Biochemist: The target is a glycosyltransferase from Bacillota, and the sequence may be only one of its domains.
Target sequence: MIFVTVGTHEQSFDRLLIEIDRYAKENCLSKESIVVQKGYSNYELKHVTAQTMFSIEEMSNFYEKADLILTHGGPGSMFPAWILGKPIIAIPRQAKFNEHVDNHQLEFCDFMESKGKLVAVKDISELSNTIDVVMKKVQIKGHESKTQLFLDRFESEVESILGGQR
The binder is a nanobody, and each chain is numbered sequentially as shown.
Starting binder sequence: QVQLVETGGGLVQAGGSLRLSCAASGNISSIEVMGWFRQAPGKQRELVAAIDSDGIPVYADSVKGRFTISRDNTKGSVYLQMNSLKPEDTAVYYCAAIDEYSMDMEFPYWGRGTQVTVSS

Predicted starting complex, target first:
Amino acid sequence: MIFVTVGTHEQSFDRLLIEIDRYAKENCLSKESIVVQKGYSNYELKHVTAQTMFSIEEMSNFYEKADLILTHGGPGSMFPAWILGKPIIAIPRQAKFNEHVDNHQLEFCDFMESKGKLVAVKDISELSNTIDVVMKKVQIKGHESKTQLFLDRFESEVESILGGQR
Amino acid sequence: QVQLVETGGGLVQAGGSLRLSCAASGNISSIEVMGWFRQAPGKQRELVAAIDSDGIPVYADSVKGRFTISRDNTKGSVYLQMNSLKPEDTAVYYCAAIDEYSMDMEFPYWGRGTQVTVSS
């Protein structure tokens, strides 16, 4: 299952929502395969399970059940996925698309990607291929779960957060 | 910048309850994550619970089912309801925060801490 969240920001993120709906249609996915928290977007998704907001319990369950998390470039939306050791594709909001007032999410995503902590997608046309590549990496690594593959990369960072110095 | 002040620590009997509060000041609208860490004598600081701006909580396994984190985004406050307290919960509890301009998932903002002591 893929969980997609755009956060609670009032600005729309239709660029992402349109592409994930197209991906589900093109790959003939069941509606339960992708779950989307769409926020205040006006785009009506047709091929995925989507709501404006989910309950806190539902959101927590989606983070726990997901094989892959797609989110915007905010630390808040990434943090539950990071602590749970989930694979993350981040789509940073960009000022040129009127998704945010500045481009600080681009800088954050570039930094985190350079550390191997997530995969960033800045050009939405690359999202579908990026999803396929991330999902294949788990299969190529000898039937290890996707969680175990990403846990190996994140374990030192979680230990640093939990036991780190000021 | 963000400043954090903890209150609500104290002495409590095993099986009792305590509620911690943390008030943020400064640029509270930029806060993405608030959380509670603790450090027991002779141990490393550990995450207890954290909550994002959407209200999604994460908990350490040792406190699941006993502790509840909650957040008031308007006030920039985070709370930790601690039930069924055990002597091993004795620690200094620190409030911490991440803002939207943080360059890593490390917590740059910390309170001074509040002591929680659970007697048997």

Structural biologist: Every structure and every binding outcome we discuss is computed, not measured, and any of them may be mistaken.

Biochemist: Begin with Val58 to His in CDR2. What does a polar aromatic ring do in place of a small aliphatic side chain?

Structural biologist: Predicted binding is improved, so His58 is carried into the parent. Val58 lies against the target's Phe79, Pro80 and Ile83, whereas His58 keeps only Ile83. Elsewhere, the binder's Asp54 loses its hydrogen bond to the target's Thr8. The contacts alone therefore don't explain the gain. At most, they suggest that this edge of the site accepts a partly polar ring.

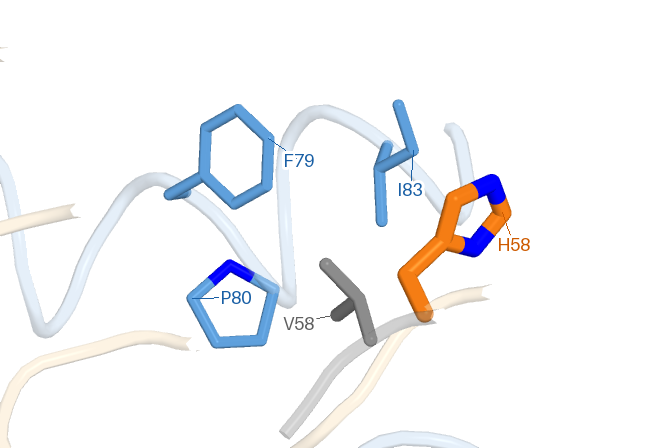
Val58 to His, with the old side chain in gray, the new one in orange and the target's Phe79, Pro80 and Ile83 in blue. The close-ups each come from a single predicted structure, whose polar contacts are dashed; the description keeps to bonds found in a majority of the models.

Biochemist: Next is a double variant, Asp54 to Ser in CDR2 with Ser102 to Asp in CDR3. One mutation removes an acid and the other adds one.

Structural biologist: Predicted affinity is much lower, and the parent stays as it was. In the parent, Asp54 makes only light contact with the target's Thr8, Ile56, Met59 and Ser77, and Ser102 does the same with Pro75 and Phe108. The variant's modelled placement is too uncertain for its new contacts to be read. An acid moved toward greasy Pro75 and Phe108 may be unwelcome, but the two mutations can't be separated here.

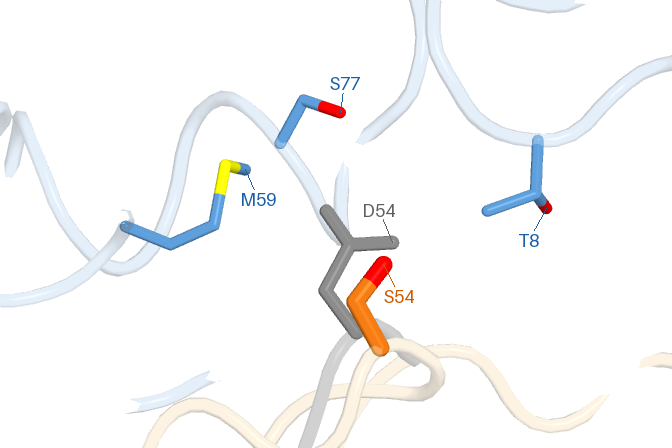
Asp54 to Ser, shown with the target's Thr8, Met59 and Ser77.

Biochemist: What about Glu106 to His, near the end of CDR3? It swaps a negative charge for an aromatic ring that is largely neutral.

Structural biologist: Predicted binding is unchanged, and the parent keeps Glu106. Neither side chain holds a steady contact with the target. That probably explains the result: a residue outside the modelled contacts can change its charge with little predicted effect.

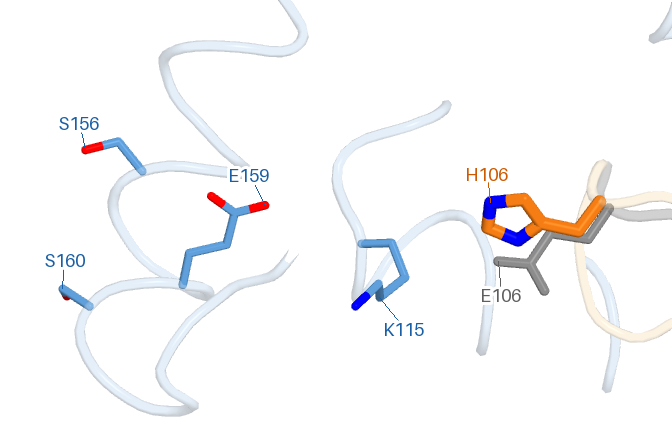
Glu106 to His, shown with the target's Lys115, Ser156, Glu159 and Ser160.

Biochemist: Now Met105 to Phe, also in CDR3. Can a rigid aromatic ring replace a flexible thioether?

Structural biologist: It makes no real difference to predicted affinity, and Met105 stays in the parent. Met105 sits among the target's Pro75, Phe79, Trp82, Phe108 and Met112. Phe105 keeps all of these except Phe108 and adds Met78. Away from the mutation, the binder's Glu100 no longer rests against the target's His104. The likely reason for the even result is that both side chains are large and hydrophobic, as this pocket seems to require.

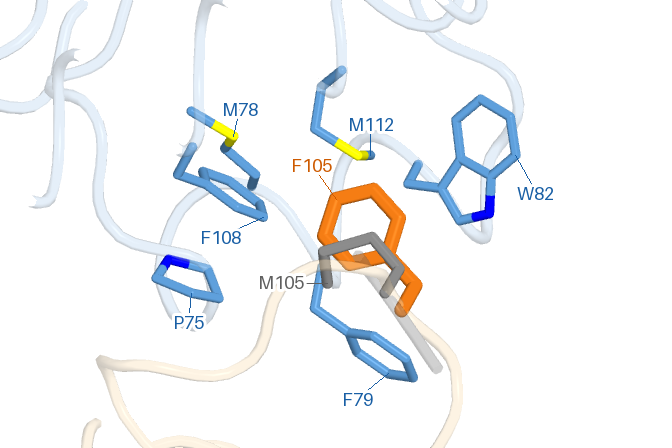
Met105 to Phe, shown with the target's Pro75, Met78, Phe79, Trp82, Phe108 and Met112.

Biochemist: Another pair in CDR3: Met103 to Lys and Pro108 to Asp. Each puts a charge where there was none.

Structural biologist: Predicted binding is greatly improved, and both mutations join the parent. Met103 lies against the target's Glu107 and Phe111, while Lys103 only grazes Phe108 and Phe111. Residue 108 has no steady target contact before or after. The one gain is elsewhere, where Glu100 forms a hydrogen bond to the target's His100. These contacts seem too modest to account for so large a change, and the pair gives no way to divide the credit.

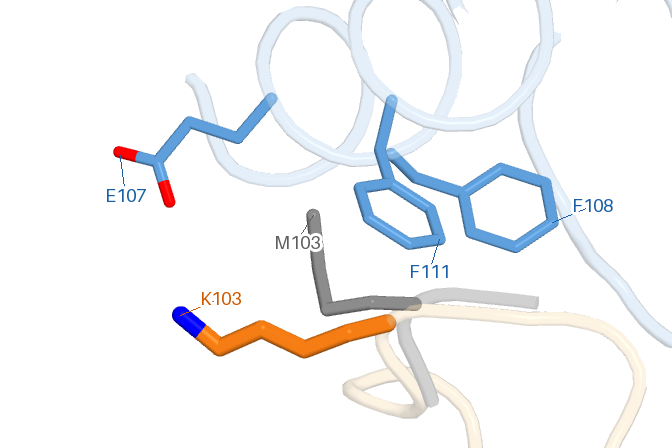
Met103 to Lys, shown with the target's Glu107, Phe108 and Phe111.

Biochemist: Back to CDR2, with Ile56 to Met. Both are hydrophobic, but Met is longer and unbranched.

Structural biologist: Predicted affinity is lower, so Ile56 remains. In the parent it nestles against the target's Met59, Tyr63 and Pro80. Met56 keeps all three and even reaches Ser60. The contact list therefore doesn't explain the loss. Perhaps the compact, branched shape of Ile simply fits this spot better.

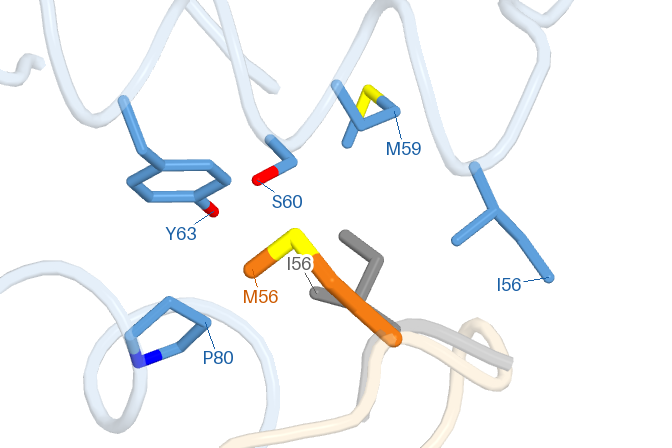
Ile56 to Met, shown with the target's Ile56, Met59, Ser60, Tyr63 and Pro80.

Biochemist: Then Asp52 to Asn, in CDR2. The size barely changes, but the negative charge goes.

Structural biologist: Predicted binding is improved, and Asn52 enters the parent. Asp52 has only slight contact with the target's Gly76 and Pro80. Asn52 settles against Gly76 and its side chain hydrogen-bonds to that residue's backbone. In exchange, the binder's Asp104 loses its salt bridge with the target's Lys117. A neutral amide probably suits the exposed backbone at Gly76 better than a charged acid does.

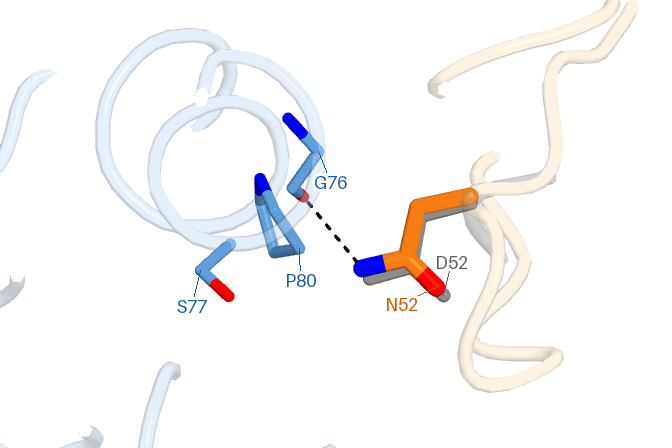
Asp52 to Asn, shown with the target's Gly76, Ser77 and Pro80.

Biochemist: In CDR3, what follows from Tyr101 to Asp, which trades a large aromatic side chain for a small acid?

Structural biologist: Predicted affinity is lower, and the parent keeps Tyr101. That residue hydrogen-bonds to the target's Asp102 and stacks its bulk against His104. Asp101 has only a faint contact with His104. The neighboring Glu100 also loses its hydrogen bonds to the target's His100 and His104, along with its packing against His104. The likely problem is twofold: the aromatic surface is gone, and a negative charge now sits near the target's own Asp102.

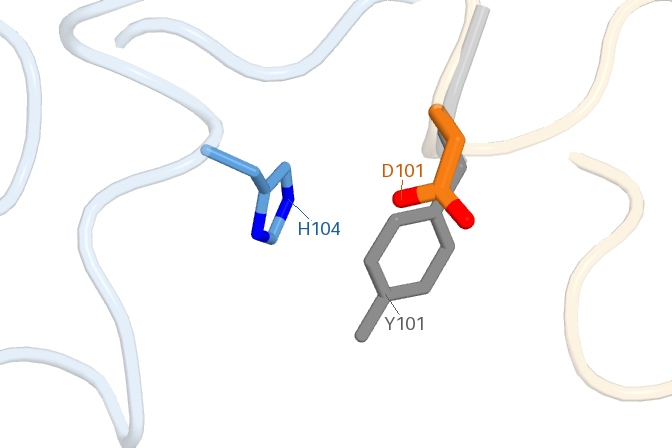
Tyr101 to Asp, with the old binder laid onto the new pose and the target's His104 shown.

Biochemist: Asp104 to Ser, a little further along CDR3, also removes a charge. How does that variant compare with the parent?

Structural biologist: Predicted binding is unchanged, and Asp104 stays. Both side chains lie against the target's Phe111. The parent's Asp104 no longer has a salt bridge to lose, which may be why its charge matters little here. The variant also loses the contact between the binder's Ile98 and the target's Phe79, without a visible predicted penalty.

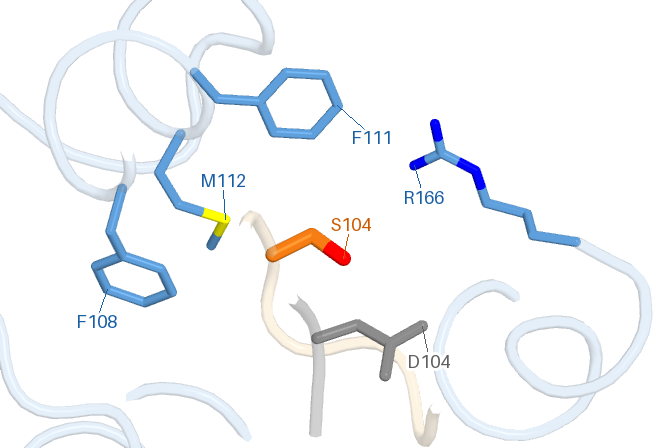
Asp104 to Ser, shown with the target's Phe108, Phe111, Met112 and Arg166.

Biochemist: Turn to CDR1 and Val33 to Ser. The side chain stays small but becomes polar.

Structural biologist: Predicted affinity is much lower, so Val33 is retained. Both Val33 and Ser33 touch the target's Phe79, but a hydroxyl group is probably a poorer partner for that ring than an aliphatic side chain. Losses also appear nearby: Glu32 leaves the target's Pro75, and Glu100 gives up its hydrogen bonds to His100 and His104.

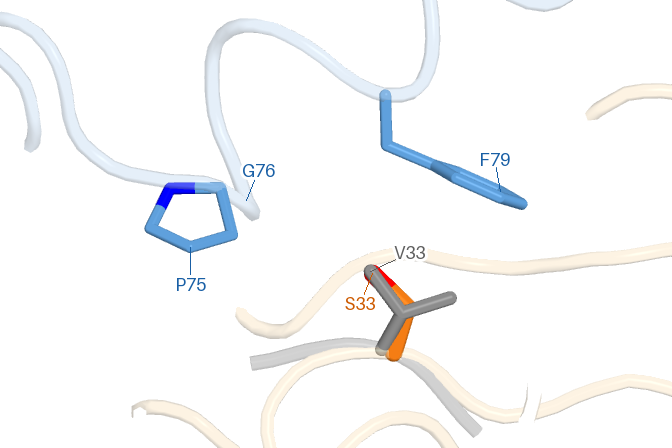
Val33 to Ser, shown with the target's Pro75, Gly76 and Phe79.

Biochemist: Here is a CDR3 pair, Asp99 to Asn with Met105 to Leu. One removes a charge, and the other exchanges one hydrophobic side chain for another.

Structural biologist: The parent and this variant come out level in predicted binding, and neither mutation is adopted. Residue 99 touches the target's Pro75 only lightly in both forms. Leu105 keeps Pro75, Met78, Trp82, Phe108 and Met112, losing just Phe79. The pocket around residue 105 still receives a sizeable hydrophobic group, which fits the flat result, though a pair could also hide two small opposing effects.

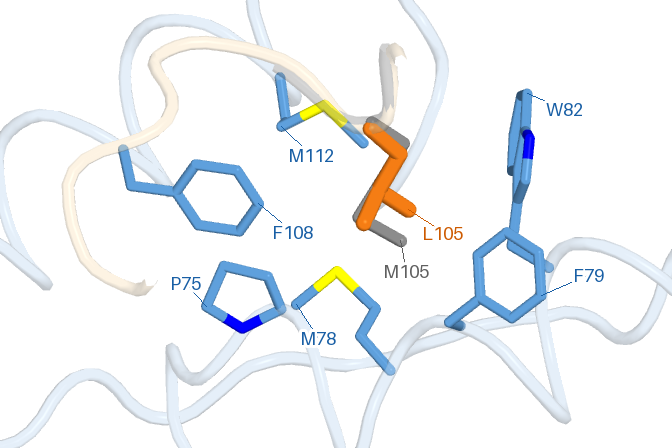
Met105 to Leu, shown with the target's Pro75, Met78, Phe79, Trp82, Phe108 and Met112.

Biochemist: Consider Pro57 to Arg in CDR2, which brings in a long, positively charged side chain.

Structural biologist: Predicted affinity is unchanged, and Pro57 stays. It has only light contact with the target's Ile56 and Ser60, and Arg57 has no steady contact at all. Ile98 also loses Phe79 again. Position 57 seems to lie at the margin of the interface, where there is little to lose and, for Arg, nothing evident to gain.

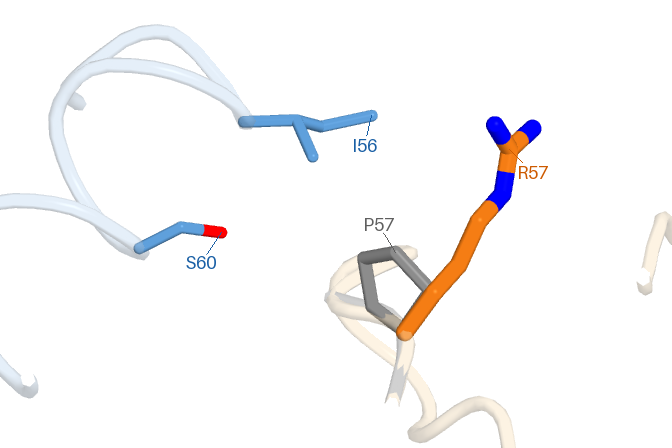
Pro57 to Arg, shown with the target's Ile56 and Ser60.

Biochemist: Now Tyr101 to Asp returns, this time joined by Met105 to Gly. The second mutation removes the side chain at 105 altogether.

Structural biologist: Predicted binding is greatly reduced, and the parent is kept. Asp101 again loses the hydrogen bond to the target's Asp102 and most of the contact with His104, and Glu100 again loses its contacts with His100 and His104. Gly105 retains only faint contact with Trp82, Phe108 and Met112. Asp101 alone gives a smaller predicted drop against the same parent, so emptying the hydrophobic pocket probably adds to the loss.

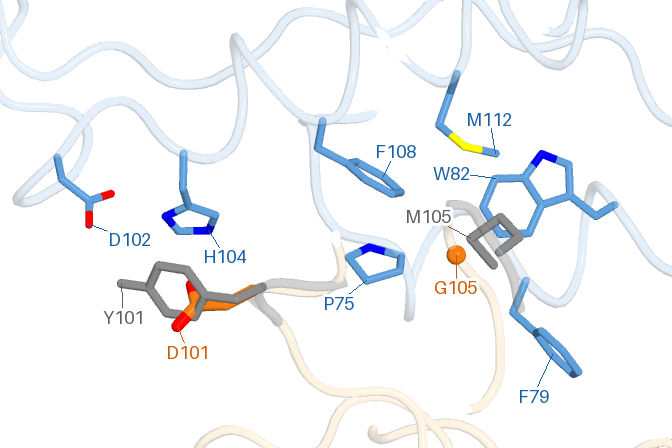
Tyr101 to Asp and Met105 to Gly, shown with the target's Pro75, Phe79, Trp82, Asp102, His104, Phe108 and Met112.

Biochemist: In CDR2, Ala50 to Gln replaces a tiny side chain with a longer polar one. What is the result?

Structural biologist: Predicted affinity is much lower, and Ala50 remains. Both residues lie against the target's Phe79, but the larger polar Gln50 is probably a poor fit in a space that holds only a methyl group. Around it, Glu32 loses Gly76, and Glu100 exchanges its side-chain hydrogen bonds to His100 and His104 for one from its backbone to His104. Asp54 gains contact with Met59, which evidently doesn't compensate in the prediction.

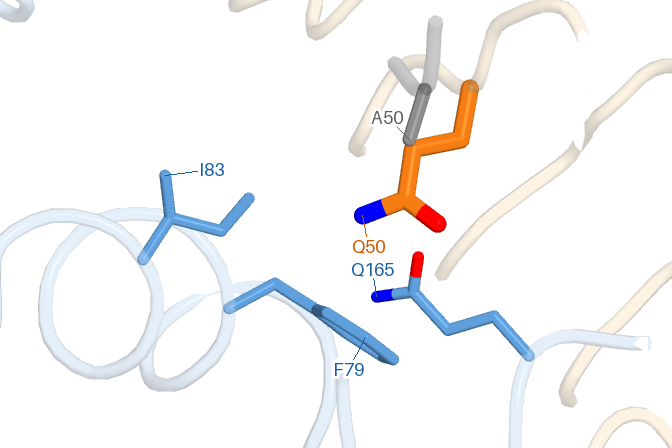
Ala50 to Gln, shown with the target's Phe79, Ile83 and Gln165.

Biochemist: Return to CDR1 for Val33 to Ile. This keeps the aliphatic character and adds one carbon.

Structural biologist: Predicted binding is reduced, and Val33 stays in the parent. Ile33 touches more of the target, adding Pro75 and Gly76 to Phe79. Yet Ile98 loses Phe79, Glu100 loses its hydrogen bond to His100, and Met105 loses Met78. The extra bulk may disturb neighboring contacts worth more than those it adds.

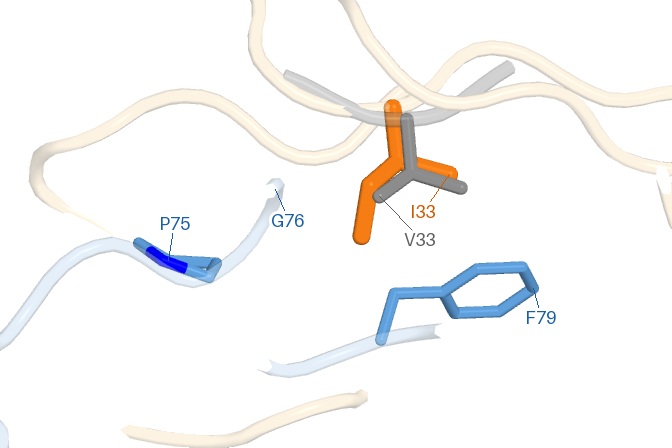
Val33 to Ile, shown with the target's Pro75, Gly76 and Phe79.

Biochemist: Suppose Val33 to Ile is combined with Glu32 to Leu, so that an acid in CDR1 becomes hydrophobic too.

Structural biologist: Predicted affinity is much lower, and neither mutation is kept. Glu32 rests against the target's Pro75 and Gly76 and hydrogen-bonds to the backbone of Gly76. Leu32 keeps the packing but can't make that bond. Asn52 also loses its packing against Gly76, and Glu100 loses both histidine hydrogen bonds. Since Ile33 alone gives a smaller predicted drop, the loss of the polar group at 32 probably contributes.

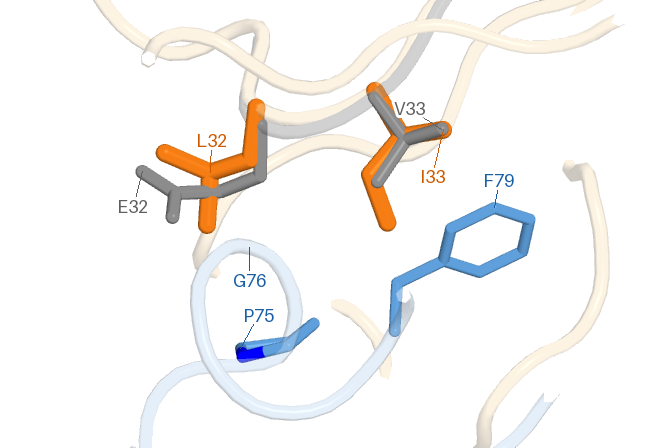
Glu32 to Leu and Val33 to Ile, shown with the target's Pro75, Gly76 and Phe79.

Biochemist: And Asn52 to Tyr, in CDR2, where a small amide becomes a large aromatic residue?

Structural biologist: Predicted binding is greatly reduced, so Asn52 remains. Tyr52 still lies against the target's Gly76 and adds Pro80, but the hydrogen bond to the Gly76 backbone disappears. Ile56 loses its own contact with Pro80. The bulky ring probably crowds a place that favors a small polar side chain.

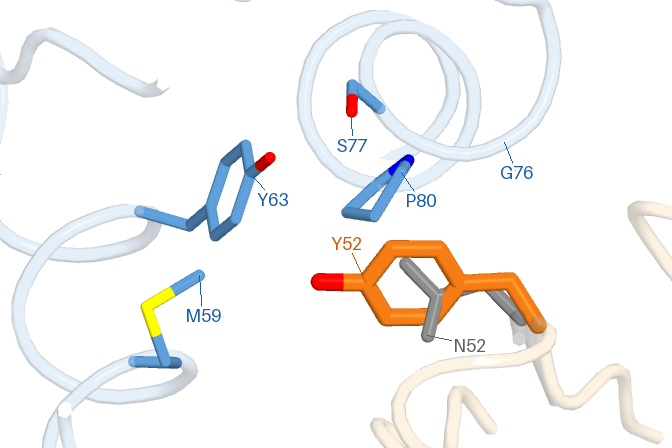
Asn52 to Tyr, shown with the target's Met59, Tyr63, Gly76, Ser77 and Pro80.

Biochemist: What of Ile56 to Trp together with Met105 to Trp, which puts a large aromatic residue in both CDR2 and CDR3?

Structural biologist: Predicted affinity is much lower, and the parent is unaltered. The whole binder shifts in the model. Trp56 leaves the target's Met59 and Tyr63 for a broader set: Ile56, Ser60, Phe79, Pro80, Ile83 and Leu84. Trp105 loses Met78 and gains Ile161. Ile98 and Phe107 both lose Phe79. Two such large rings are probably too bulky for the original placement, though the pair doesn't show which matters more.

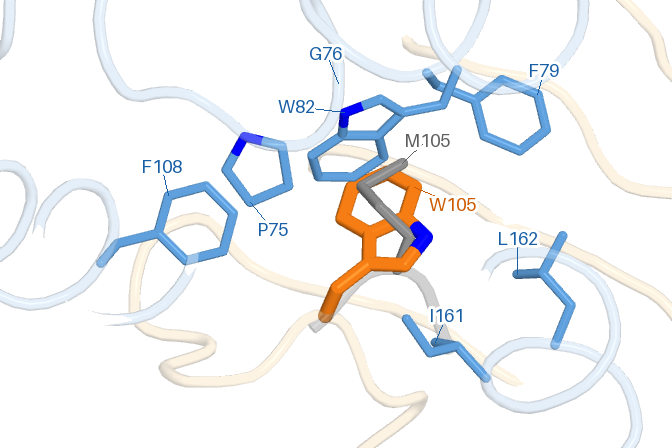
Met105 to Trp, shown with the target's Pro75, Gly76, Phe79, Trp82, Phe108, Ile161 and Leu162.

Biochemist: Which design stands as the overall best, and what does it carry?

Structural biologist: It is the parent with Asn52, His58, Lys103 and Asp108, and its predicted binding is greatly improved over the starting design.
Best binder sequence: QVQLVETGGGLVQAGGSLRLSCAASGNISSIEVMGWFRQAPGKQRELVAAINSDGIPHYADSVKGRFTISRDNTKGSVYLQMNSLKPEDTAVYYCAAIDEYSKDMEFDYWGRGTQVTVSS

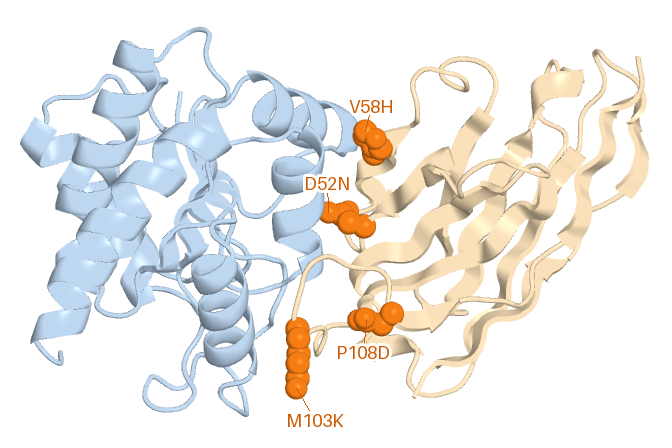
The whole final complex, with the target in pale blue, the binder in pale orange and the side chains that differ from the start as orange spheres.

Biochemist: What, then, does this target want from a binder?

Structural biologist: The predictions favor a hydrophobic center with well-placed polar groups around it. At 105, a sizeable hydrophobic side chain should fill the pocket formed by Pro75, Phe79, Trp82, Phe108 and Met112. Met and Phe come out level, Leu looks acceptable in its pair, and the pairs containing Gly or Trp fare much worse. Against Phe79, position 33 favors Val over both polar Ser and larger Ile, and position 50 favors small Ala over Gln. Ile suits position 56 better than Met, and Trp is doubtful there.

Biochemist: And the polar positions?

Structural biologist: At 52, the predictions favor a small neutral amide that can bond to the Gly76 backbone, not Asp or bulky Tyr. Glu32 appears to serve the same backbone, though its replacement is seen only alongside Ile33. Tyr101 is worth keeping for Asp102 and His104, and an acid there is best avoided. Glu100 is never mutated, but its histidine hydrogen bonds vanish or weaken in several of the poorer variants, so it merits protection. His58 is favored over Val, and Lys103 with Asp108 is favored as a pair, for reasons the contacts leave unclear. Asp54 and Ser102 are safer left alone, at least together. Positions 57, 104 and 106 tolerate the changes tried, so they offer room for other needs.